# A nanobody against Bifidobacterium moukalabense phosphoglycerate dehydrogenase

A methionine stands out at this site, its flexible, nonpolar side chain lying among leucines and isoleucines, with a positively charged stretch of helix nearby. It belongs to the target, phosphoglycerate dehydrogenase from Bifidobacterium moukalabense, of which this sequence may be one domain.

Target: MNNVLSIAWKLEWLQVHGYVREINGEQTLSTKALSLISKVPVVRLRLAVAKGMLEEGNTFHIPEDMLRDMRRGIKELQAKYNTTSMIEILYAEATK

Starting nanobody, a 112-residue VHH: EVQLVESGGGLVQAGGSLRLSCVASGITIDNQIMAWYRQPPGNERDWVATIAEFFKLYADSVKGRFTVSRDNAKNTLYLQMNSLEPEDTATYYCWDDNTDIWGQGTLVTVSS

In silico complex, binder last:
Amino acid sequence: MNNVLSIAWKLEWLQVHGYVREINGEQTLSTKALSLISKVPVVRLRLAVAKGMLEEGNTFHIPEDMLRDMRRGIKELQAKYNTTSMIEILYAEATK
Amino acid sequence: EVQLVESGGGLVQAGGSLRLSCVASGITIDNQIMAWYRQPPGNERDWVATIAEFFKLYADSVKGRFTVSRDNAKNTLYLQMNSLEPEDTATYYCWDDNTDIWGQGTLVTVSS
């Protein structure tokens, strides 16, 4: 059943369940959602946000070791689900 | 065939601004994870900024001065560079994470 769901439907589901917010036409991830797609623990992401200034929208200024860990996690999930779609990966992780 | 072509580099005085462009062909960039890297003369390639569908990331060294963006209609990735410093002198490369394709680079020289 889930395999026939459209990207648009999955995005709406993610929005309804608080993983993706739309502000003035710009989509952003909650910290929990970013943790899910990157496999970086949410507490580590929240600490990084608290230490740095967020720019408008979905901007983060992060240490290079966190960048490396986030990229590794994203790549692992891309391989797990055989897709580069962040919506597909996030939906799969959120509904497992 | 996937190609990334950077442009917009040049000579600029410290404190100045430049806007780099990276035009993509052979792929649609609107959902790609893409990044800007730079290689200072005689040094290793350093990460500058990443753009993804739902977030942007920046190295601390460019925080508040550089902005990554893209125009999906033009299939083009941008790097707006403000308050340039001599330490920003480098060849800047556009990179697509999904295909692991790099552009040829565009040289930025910041004079004091």
């Amino acid at each position: 059943m889930n395999n026939v769901l459209s990207i648009a439907w999955k995005l709406e589901w993610l929005q309804v369940h608080g993983y993706v917010r739309e502000i003035n036409g710009e989509q952003t991830l909650s910290t929990k959602a970013l943790s899910l797609i990157s496999k970086v623990p949410v507490v580590r992401l929240r600490l990084a946000v608290a230490k740095g200034m967020l720019e408008e929208g979905n901007t983060f200024h992060i240490p290079e070791d966190m960048l490396r860990d986030m990229r590794r996690g994203i790549k692992e999930l891309q391989a797990k689900y055989n897709t580069t779609s962040m919506i597909e990966i996030l939906y799969a992780e959120a509904t497992k | 065939e996937v190609q990334l072509v950077e442009s917009g580099g040049g000579l600029v005085q410290a404190g100045g601004s430049l806007r780099l462009s990276c035009v993509a062909s052979g792929i649609t960039i609107d959902n790609q994870i893409m990044a800007w890297y730079r290689q200072p003369p005689g040094n290793e390639r350093d990460w500058v900024a990443t753009i993804a569908e739902f977030f942007k990331l920046y190295a601390d060294s460019v925080k508040g001065r550089f902005t990554v963006s893209r125009d999906n209609a033009k299939n083009t990735l941008y790097l707006q560079m403000n308050s340039l410093e001599p330490e920003d002198t480098a060849t800047y490369y556009c990179w697509d994470d999904n295909t692991d394709i790099w552009g040829q680079g565009t040289l930025v020289t910041v004079s004091s």

Numbering is sequential along each chain. All structures and binding outcomes here are computed predictions, and none is measured.

The methionine is the target's M86, initially touched by the binder's I33, A52, F54 and F55. Further along CDR2, the binder's K56 and Y58 make backbone hydrogen bonds to the target's N58–F60 loop segment. In CDR3, D97 forms salt bridges with the target's R71 and K75. Each trial modifies the template, meaning the best design so far, and is compared with it.

## The CDR2 tip

Trial 1 makes F55M, which comes out behind in the prediction. The binder's F55 rests against the target's L29, L34 and M86, whereas the variant has no reliable pose. Methionine is also nonpolar, but in this template it may not replace the support of a rigid ring.

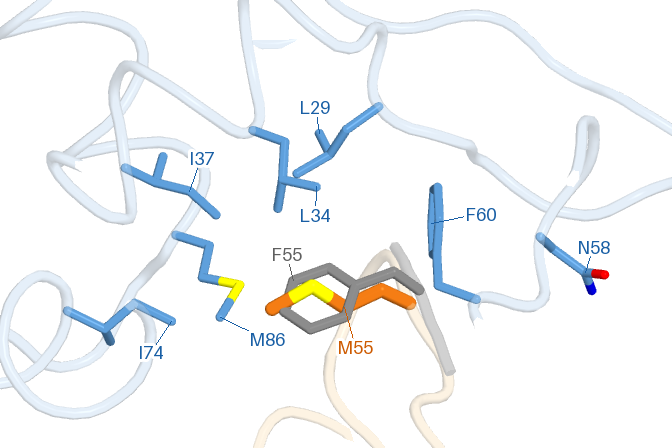
F55M near target L29, L34 and M86, with the old side chain gray, the new one orange and target residues blue. Throughout, dashed lines are the polar contacts of just the one model drawn; the description keeps to bonds found in a majority of the models.

Trial 2 combines F54G and F55M, and predicted affinity decreases sharply. F54 normally spans the target's L11, Q27, L29, M86 and I87. The variant cannot be placed confidently, but its larger setback than F55M alone suggests that removing this second ring is costly.

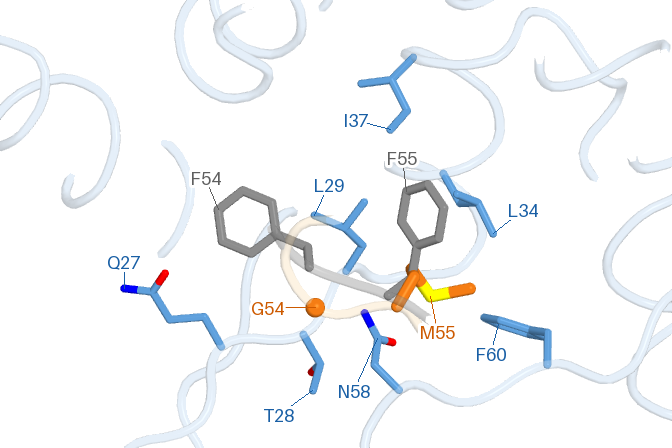
F54G and F55M near target Q27, L29 and L34, with the variant laid onto the earlier pose.

In trial 3, K56D is predicted to be severely damaging. K56 bonds to the target's N58 and F60 through its backbone, which aspartate could also do, yet no dependable pose emerges. The contacts do not explain this, though the negative charge may be unwelcome. The starting design remains the template.

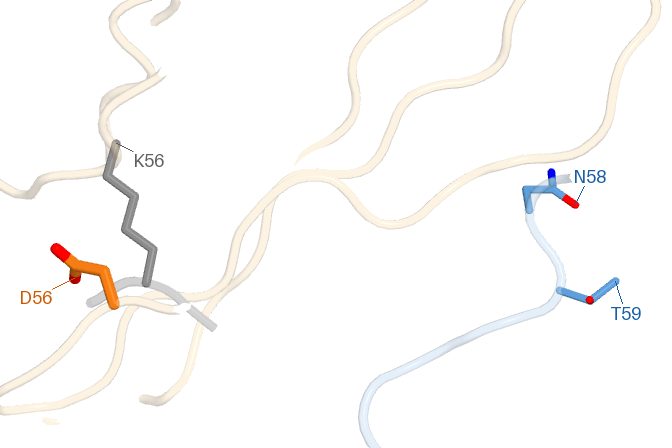
K56D beside target N58 and T59.

## The helix face and the flanks of CDR2

Trial 4 introduces T50W, and the design is more likely to bind, by the model. Threonine only grazes the target's L67, while tryptophan lies against both L67 and R71. The broad indole probably fills space beside the helix, covering the leucine and part of the arginine. T50W enters the template.

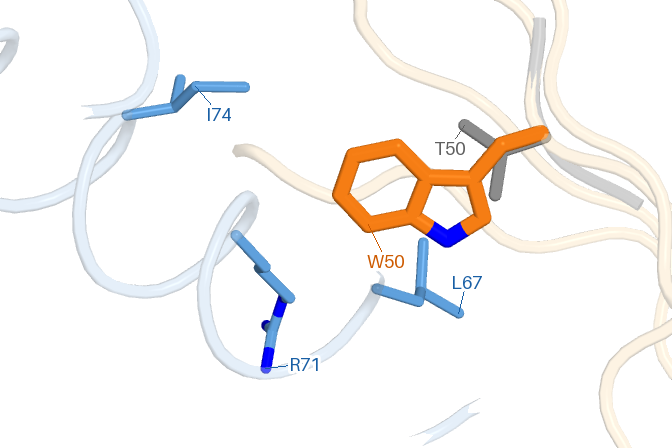
T50W against target L67, R71 and I74.

Trial 5 pairs the reversal W50T with E53P and comes out behind in the prediction. Position 50 again hardly reaches the target's L67. Proline touches the target's M86, which glutamate only brushed, but the binder's F55 and D97 lose packing with the target's F60 and K75, respectively. Losing tryptophan could suffice to explain the result, so proline's effect is unclear.

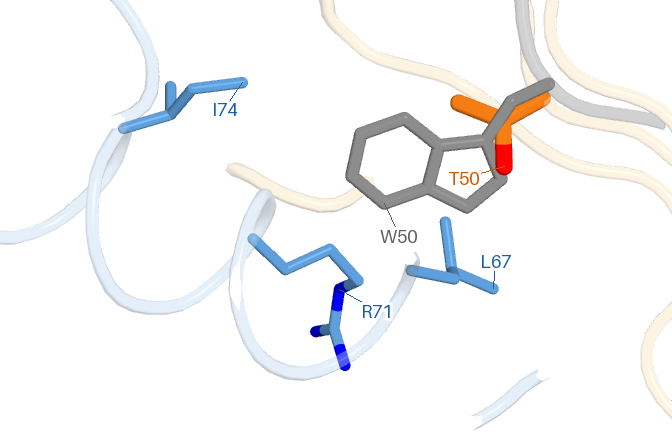
W50T beside target L67, R71 and I74.

With F54N and L57S in trial 6, predicted affinity falls steeply. F54 covers the patch around the target's L29 and M86, and L57 meets the target's F60, I62 and M70. The variant has no trustworthy pose. Small polar side chains plausibly suit these greasy surfaces poorly, though their separate effects are unknown.

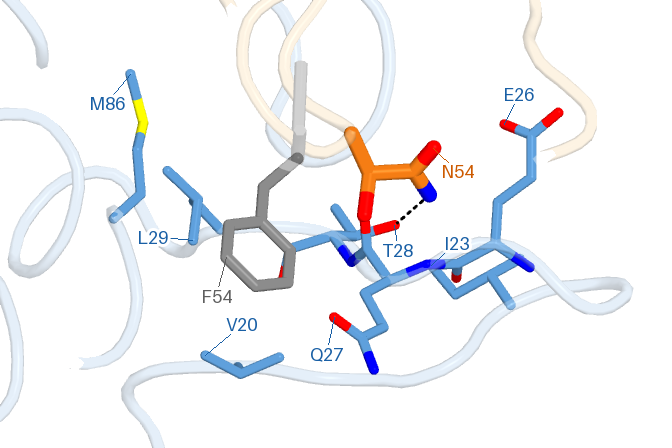
F54N near target Q27, L29 and M86.

Trial 7 makes N31T and L57A, together predicted to be advantageous. In CDR1, N31 has no stable contact, whereas T31 hydrogen-bonds to the target's T84 and packs against T84 and S85. A57 keeps the target's I62 and trades F60 and M70 for L67.

Elsewhere, the binder's F55 reaches the target's I74 and N98 bonds to the target's Q78, while I33, F54 and Y58 each lose a contact. A new CDR1 anchor and a less bulky CDR2 may both help, but neither is isolated. Both substitutions join the template.

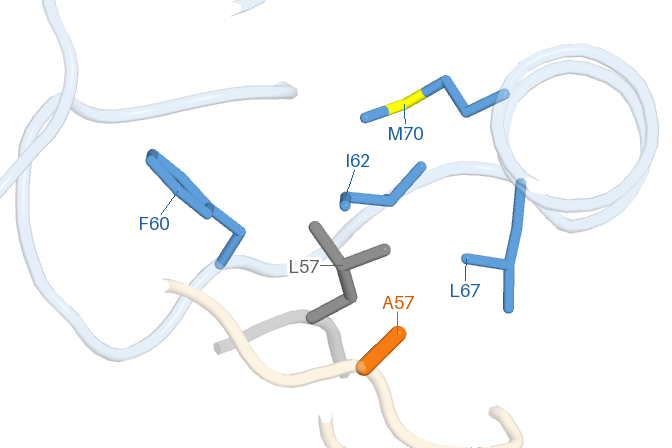
L57A among target F60, I62, L67 and M70.

## Around the target's M86

Trial 8, E53K with N98F, is much less likely to bind, by the model. In this template, E53 hydrogen-bonds to the backbone of the target's M86, and lysine keeps only the packing. F98 touches the target's T84 but cannot reproduce N98's bond to the target's Q78. Losing these polar links is a plausible cause.

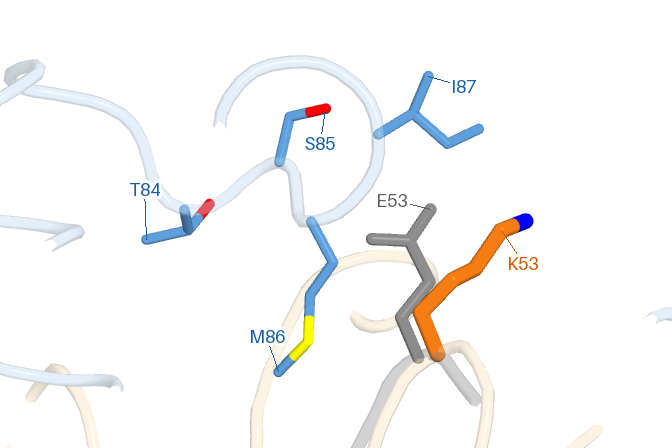
E53K beside target T84, S85, M86 and I87.

In trial 9, F54Q alone causes a large decrease in predicted affinity. Glutamine hydrogen-bonds to the target's Q27 but gives up L29, M86 and I87. The pose shifts, and the binder's W47 and W50 leave the target's L67. Despite new contacts around the target's S85 and M86, polar bonding apparently cannot replace the ring's hydrophobic coverage.

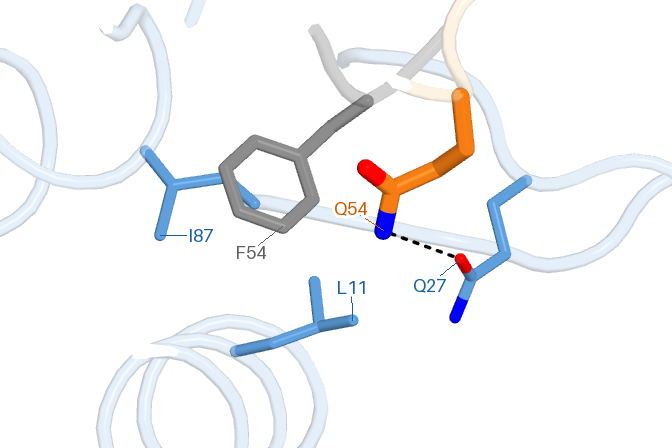
F54Q near target L11, Q27 and I87, with the old binder laid onto the new pose.

Trial 10 brings E53I and F55Y and comes out far behind in the prediction, without a credible pose. Isoleucine cannot make E53's side-chain hydrogen bond. F55 is surrounded by the target's L34, F60, M70, I74 and M86, where a tyrosine hydroxyl might lack room or a partner. Either substitution could be responsible.

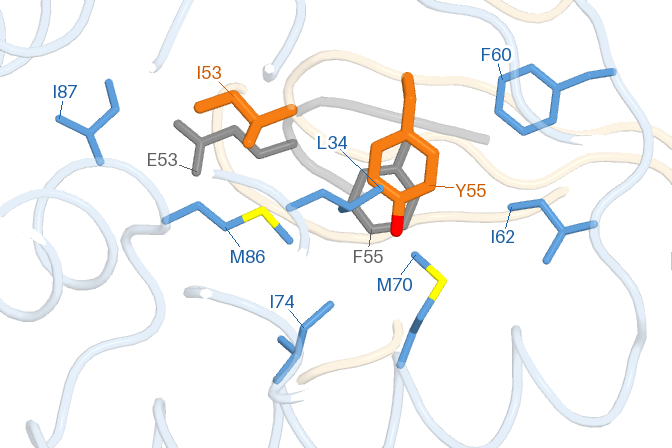
F55Y and E53I near target L34, F60, M70, I74 and M86.

F54L and Y58F, in trial 11, are predicted to be tolerated, with essentially no change. Leucine retains the target's L29 and M86 but loses Q27 and I87. Where Y58 only skims the target's T59, F60 and H61, F58 packs against them and makes backbone bonds to F60 and I62. Gains and losses may cancel, and the template stays.

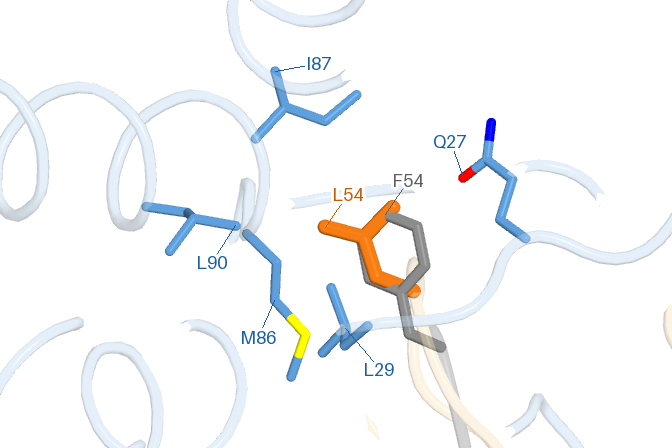
F54L near target Q27, L29, M86 and I87.

## CDR1 and CDR3

Trial 12 tests T31V with I33F, and the pair is predicted to be strongly damaging. Valine resembles threonine in shape but lacks its hydroxyl, and it loses the bond and most packing with the target's T84. F33 adds the target's M86 to the existing I74 contact, while the binder's N98 loses its bond to the target's Q78. The missing hydroxyl, crowding by the ring, or both could explain the decline.

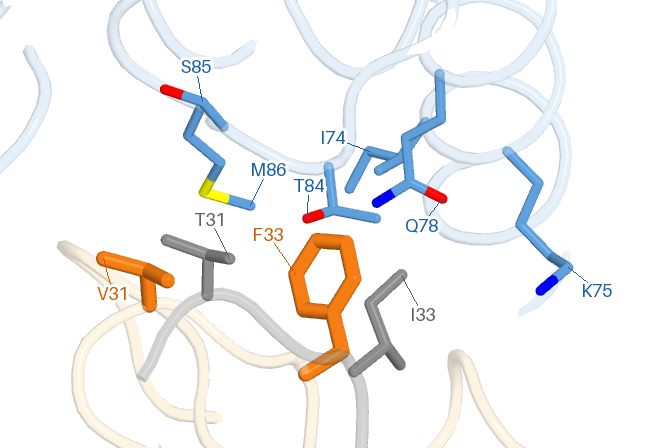
I33F and T31V near target I74, Q78, T84 and M86.

For I33P with D97F in trial 13, predicted affinity drops greatly, and the pose is uncertain. Phenylalanine cannot form D97's salt bridges with the target's R71 and K75. Proline replaces a side chain resting on the target's I74 and may also distort the binder's backbone. Their effects cannot be separated.

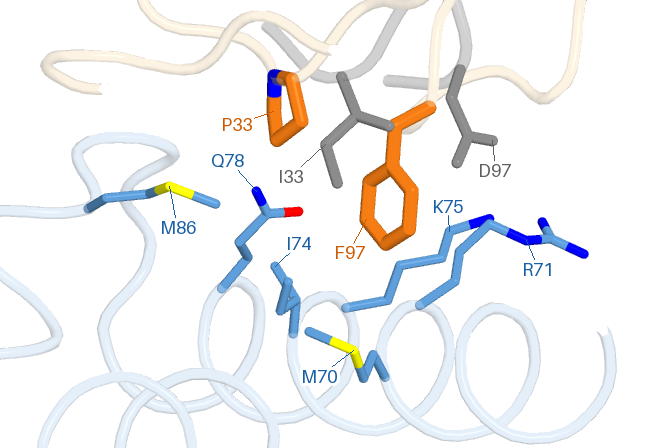
D97F and I33P near target R71, I74 and K75.

## CDR2 and the target's N58–I62 loop

Trial 14 makes K56Y and comes out about level in the prediction. K56's backbone bonds to the target's N58 and F60 give way to a hydrogen bond with E26 and packing on T59. Lysine is evidently replaceable, and the nearby target glutamate suggests charge repulsion as a reason for the K56D result. The template is unchanged.

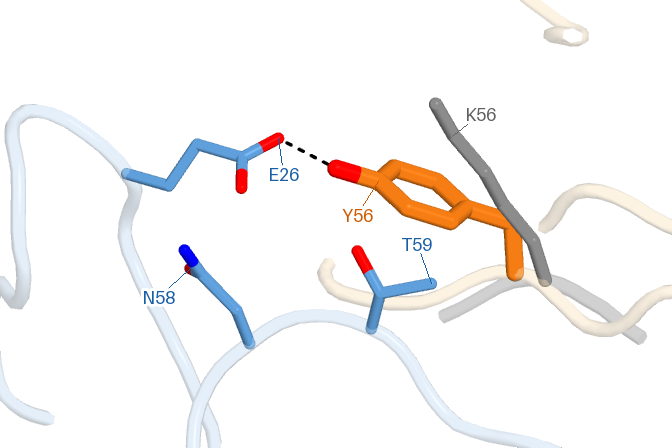
K56Y near target E26, N58 and T59.

Trial 15 couples A52L with F54L, giving a design less likely to bind, by the model. L52 meets the target's M86 more fully than alanine does, and L54 again holds only L29 and M86. Although the binder's K56 gains a salt bridge with the target's E26, W47, F55 and A57 each lose a contact. Bulk at 52 may disturb the fit, or F54L may carry a cost that Y58F masked.

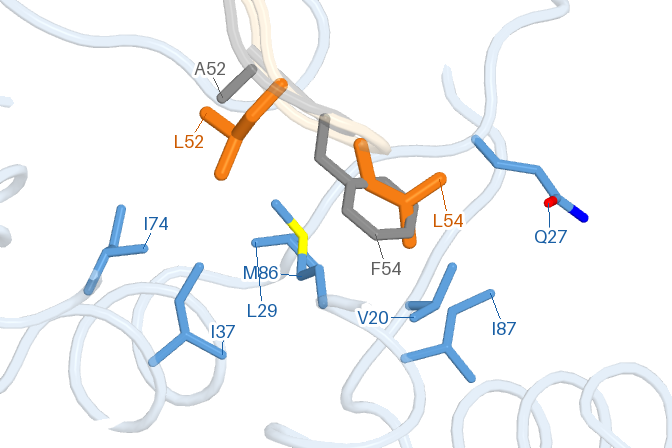
F54L and A52L near target Q27, L29, M86 and I87.

In trial 16, W50M with F54Y lowers predicted affinity. Methionine still touches the target's L67 and R71, though it offers less surface than tryptophan. Tyrosine keeps the target's Q27, L29 and I87 but loses M86. Thinner hydrophobic coverage at either position could account for the result.

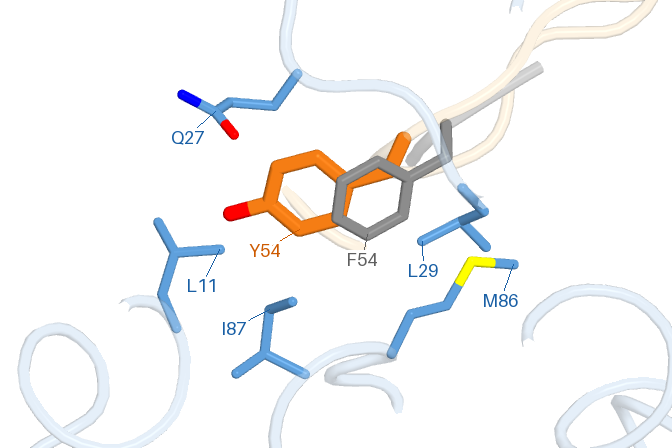
F54Y near target Q27, L29, M86 and I87.

Trial 17 joins F55M with K56V and comes out far ahead in the prediction. M55 keeps the target's L34, M70 and I74, exchanging F60 and M86 for I62. V56 packs on the target's T59 and H61, and its backbone bonds to F60 and I62, where lysine's bonded to N58 and F60. The binder's W50 loses the target's R71.

Valine favors an extended backbone, so it may support this shifted pairing while flexible methionine adapts to the pocket. F55M alone was unfavorable in the starting design and K56V is untested alone, so the credit belongs to the pair in this setting. Both pass into the template.

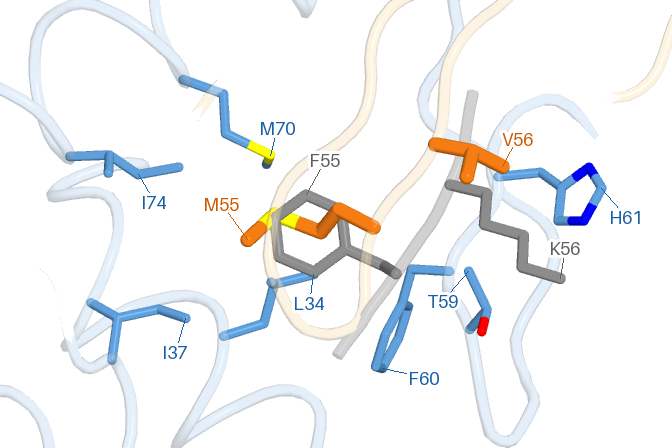
F55M and K56V near target L34, T59, F60, H61, M70 and I74.

Trial 18 applies E53Q and A57L, which are predicted to be highly damaging. Glutamine preserves the packing and hydrogen bond with the target's M86, and leucine adds the target's F60 to I62 and L67. Other contacts are gained too, while the binder's W47 loses the target's E64. These changes do not readily explain so large a decline.

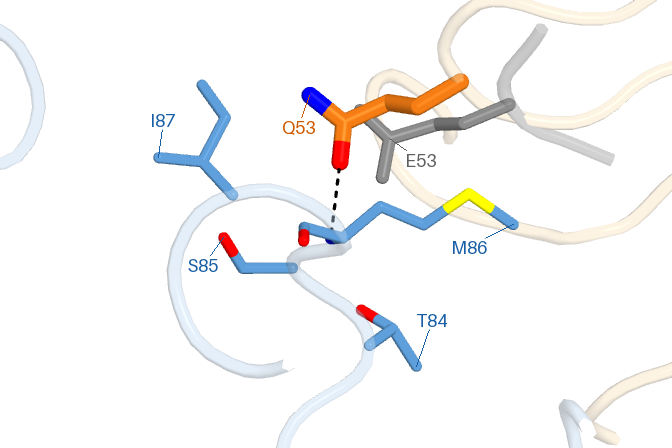
E53Q beside target T84, S85, M86 and I87.

## What the target wants from a binder

The best design comes from trial 17 and carries N31T, T50W, F55M, K56V and L57A. Its modelled interface is confident, and it comes out far ahead of the start in the prediction.

Final nanobody: EVQLVESGGGLVQAGGSLRLSCVASGITIDTQIMAWYRQPPGNERDWVAWIAEFMVAYADSVKGRFTVSRDNAKNTLYLQMNSLEPEDTATYYCWDDNTDIWGQGTLVTVSS

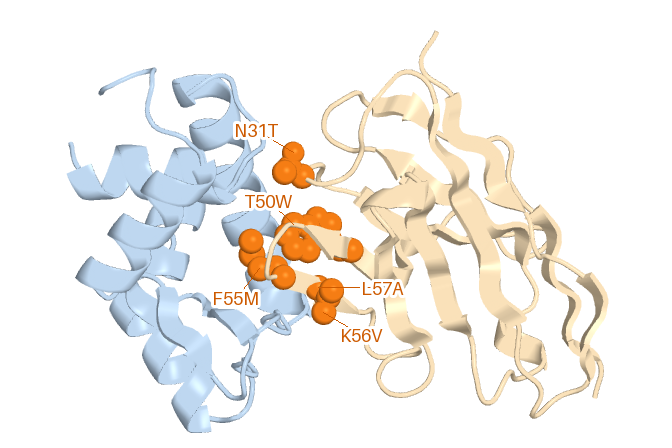
The whole final complex, with the target pale blue, the binder pale orange and side chains that differ from the start as orange spheres.

The predictions favor a hydrophobic CDR2 core. Phenylalanine at binder position 54 covers the target's L29, M86 and I87, and tryptophan at 50 covers L67 and I74, supported by the binder's W47 and I33. Methionine at 55 is favored together with valine at 56, whose backbone pairs with the target's F60 and I62. Position 57 is small in the best design.

Around this core, the favored design keeps polar anchors: T31 to the target's T84, E53 to the backbone of M86, N98 to Q78, and acidic D97 to R71 and K75. Evidence for these comes from paired substitutions, so their individual worth is uncertain.

The predictions argue most directly against glutamine or glycine at 54, aspartate at 56 and threonine in place of W50. They also disfavor combinations that remove polar anchors or add bulk at 33, 52 or 57, even when new contacts appear.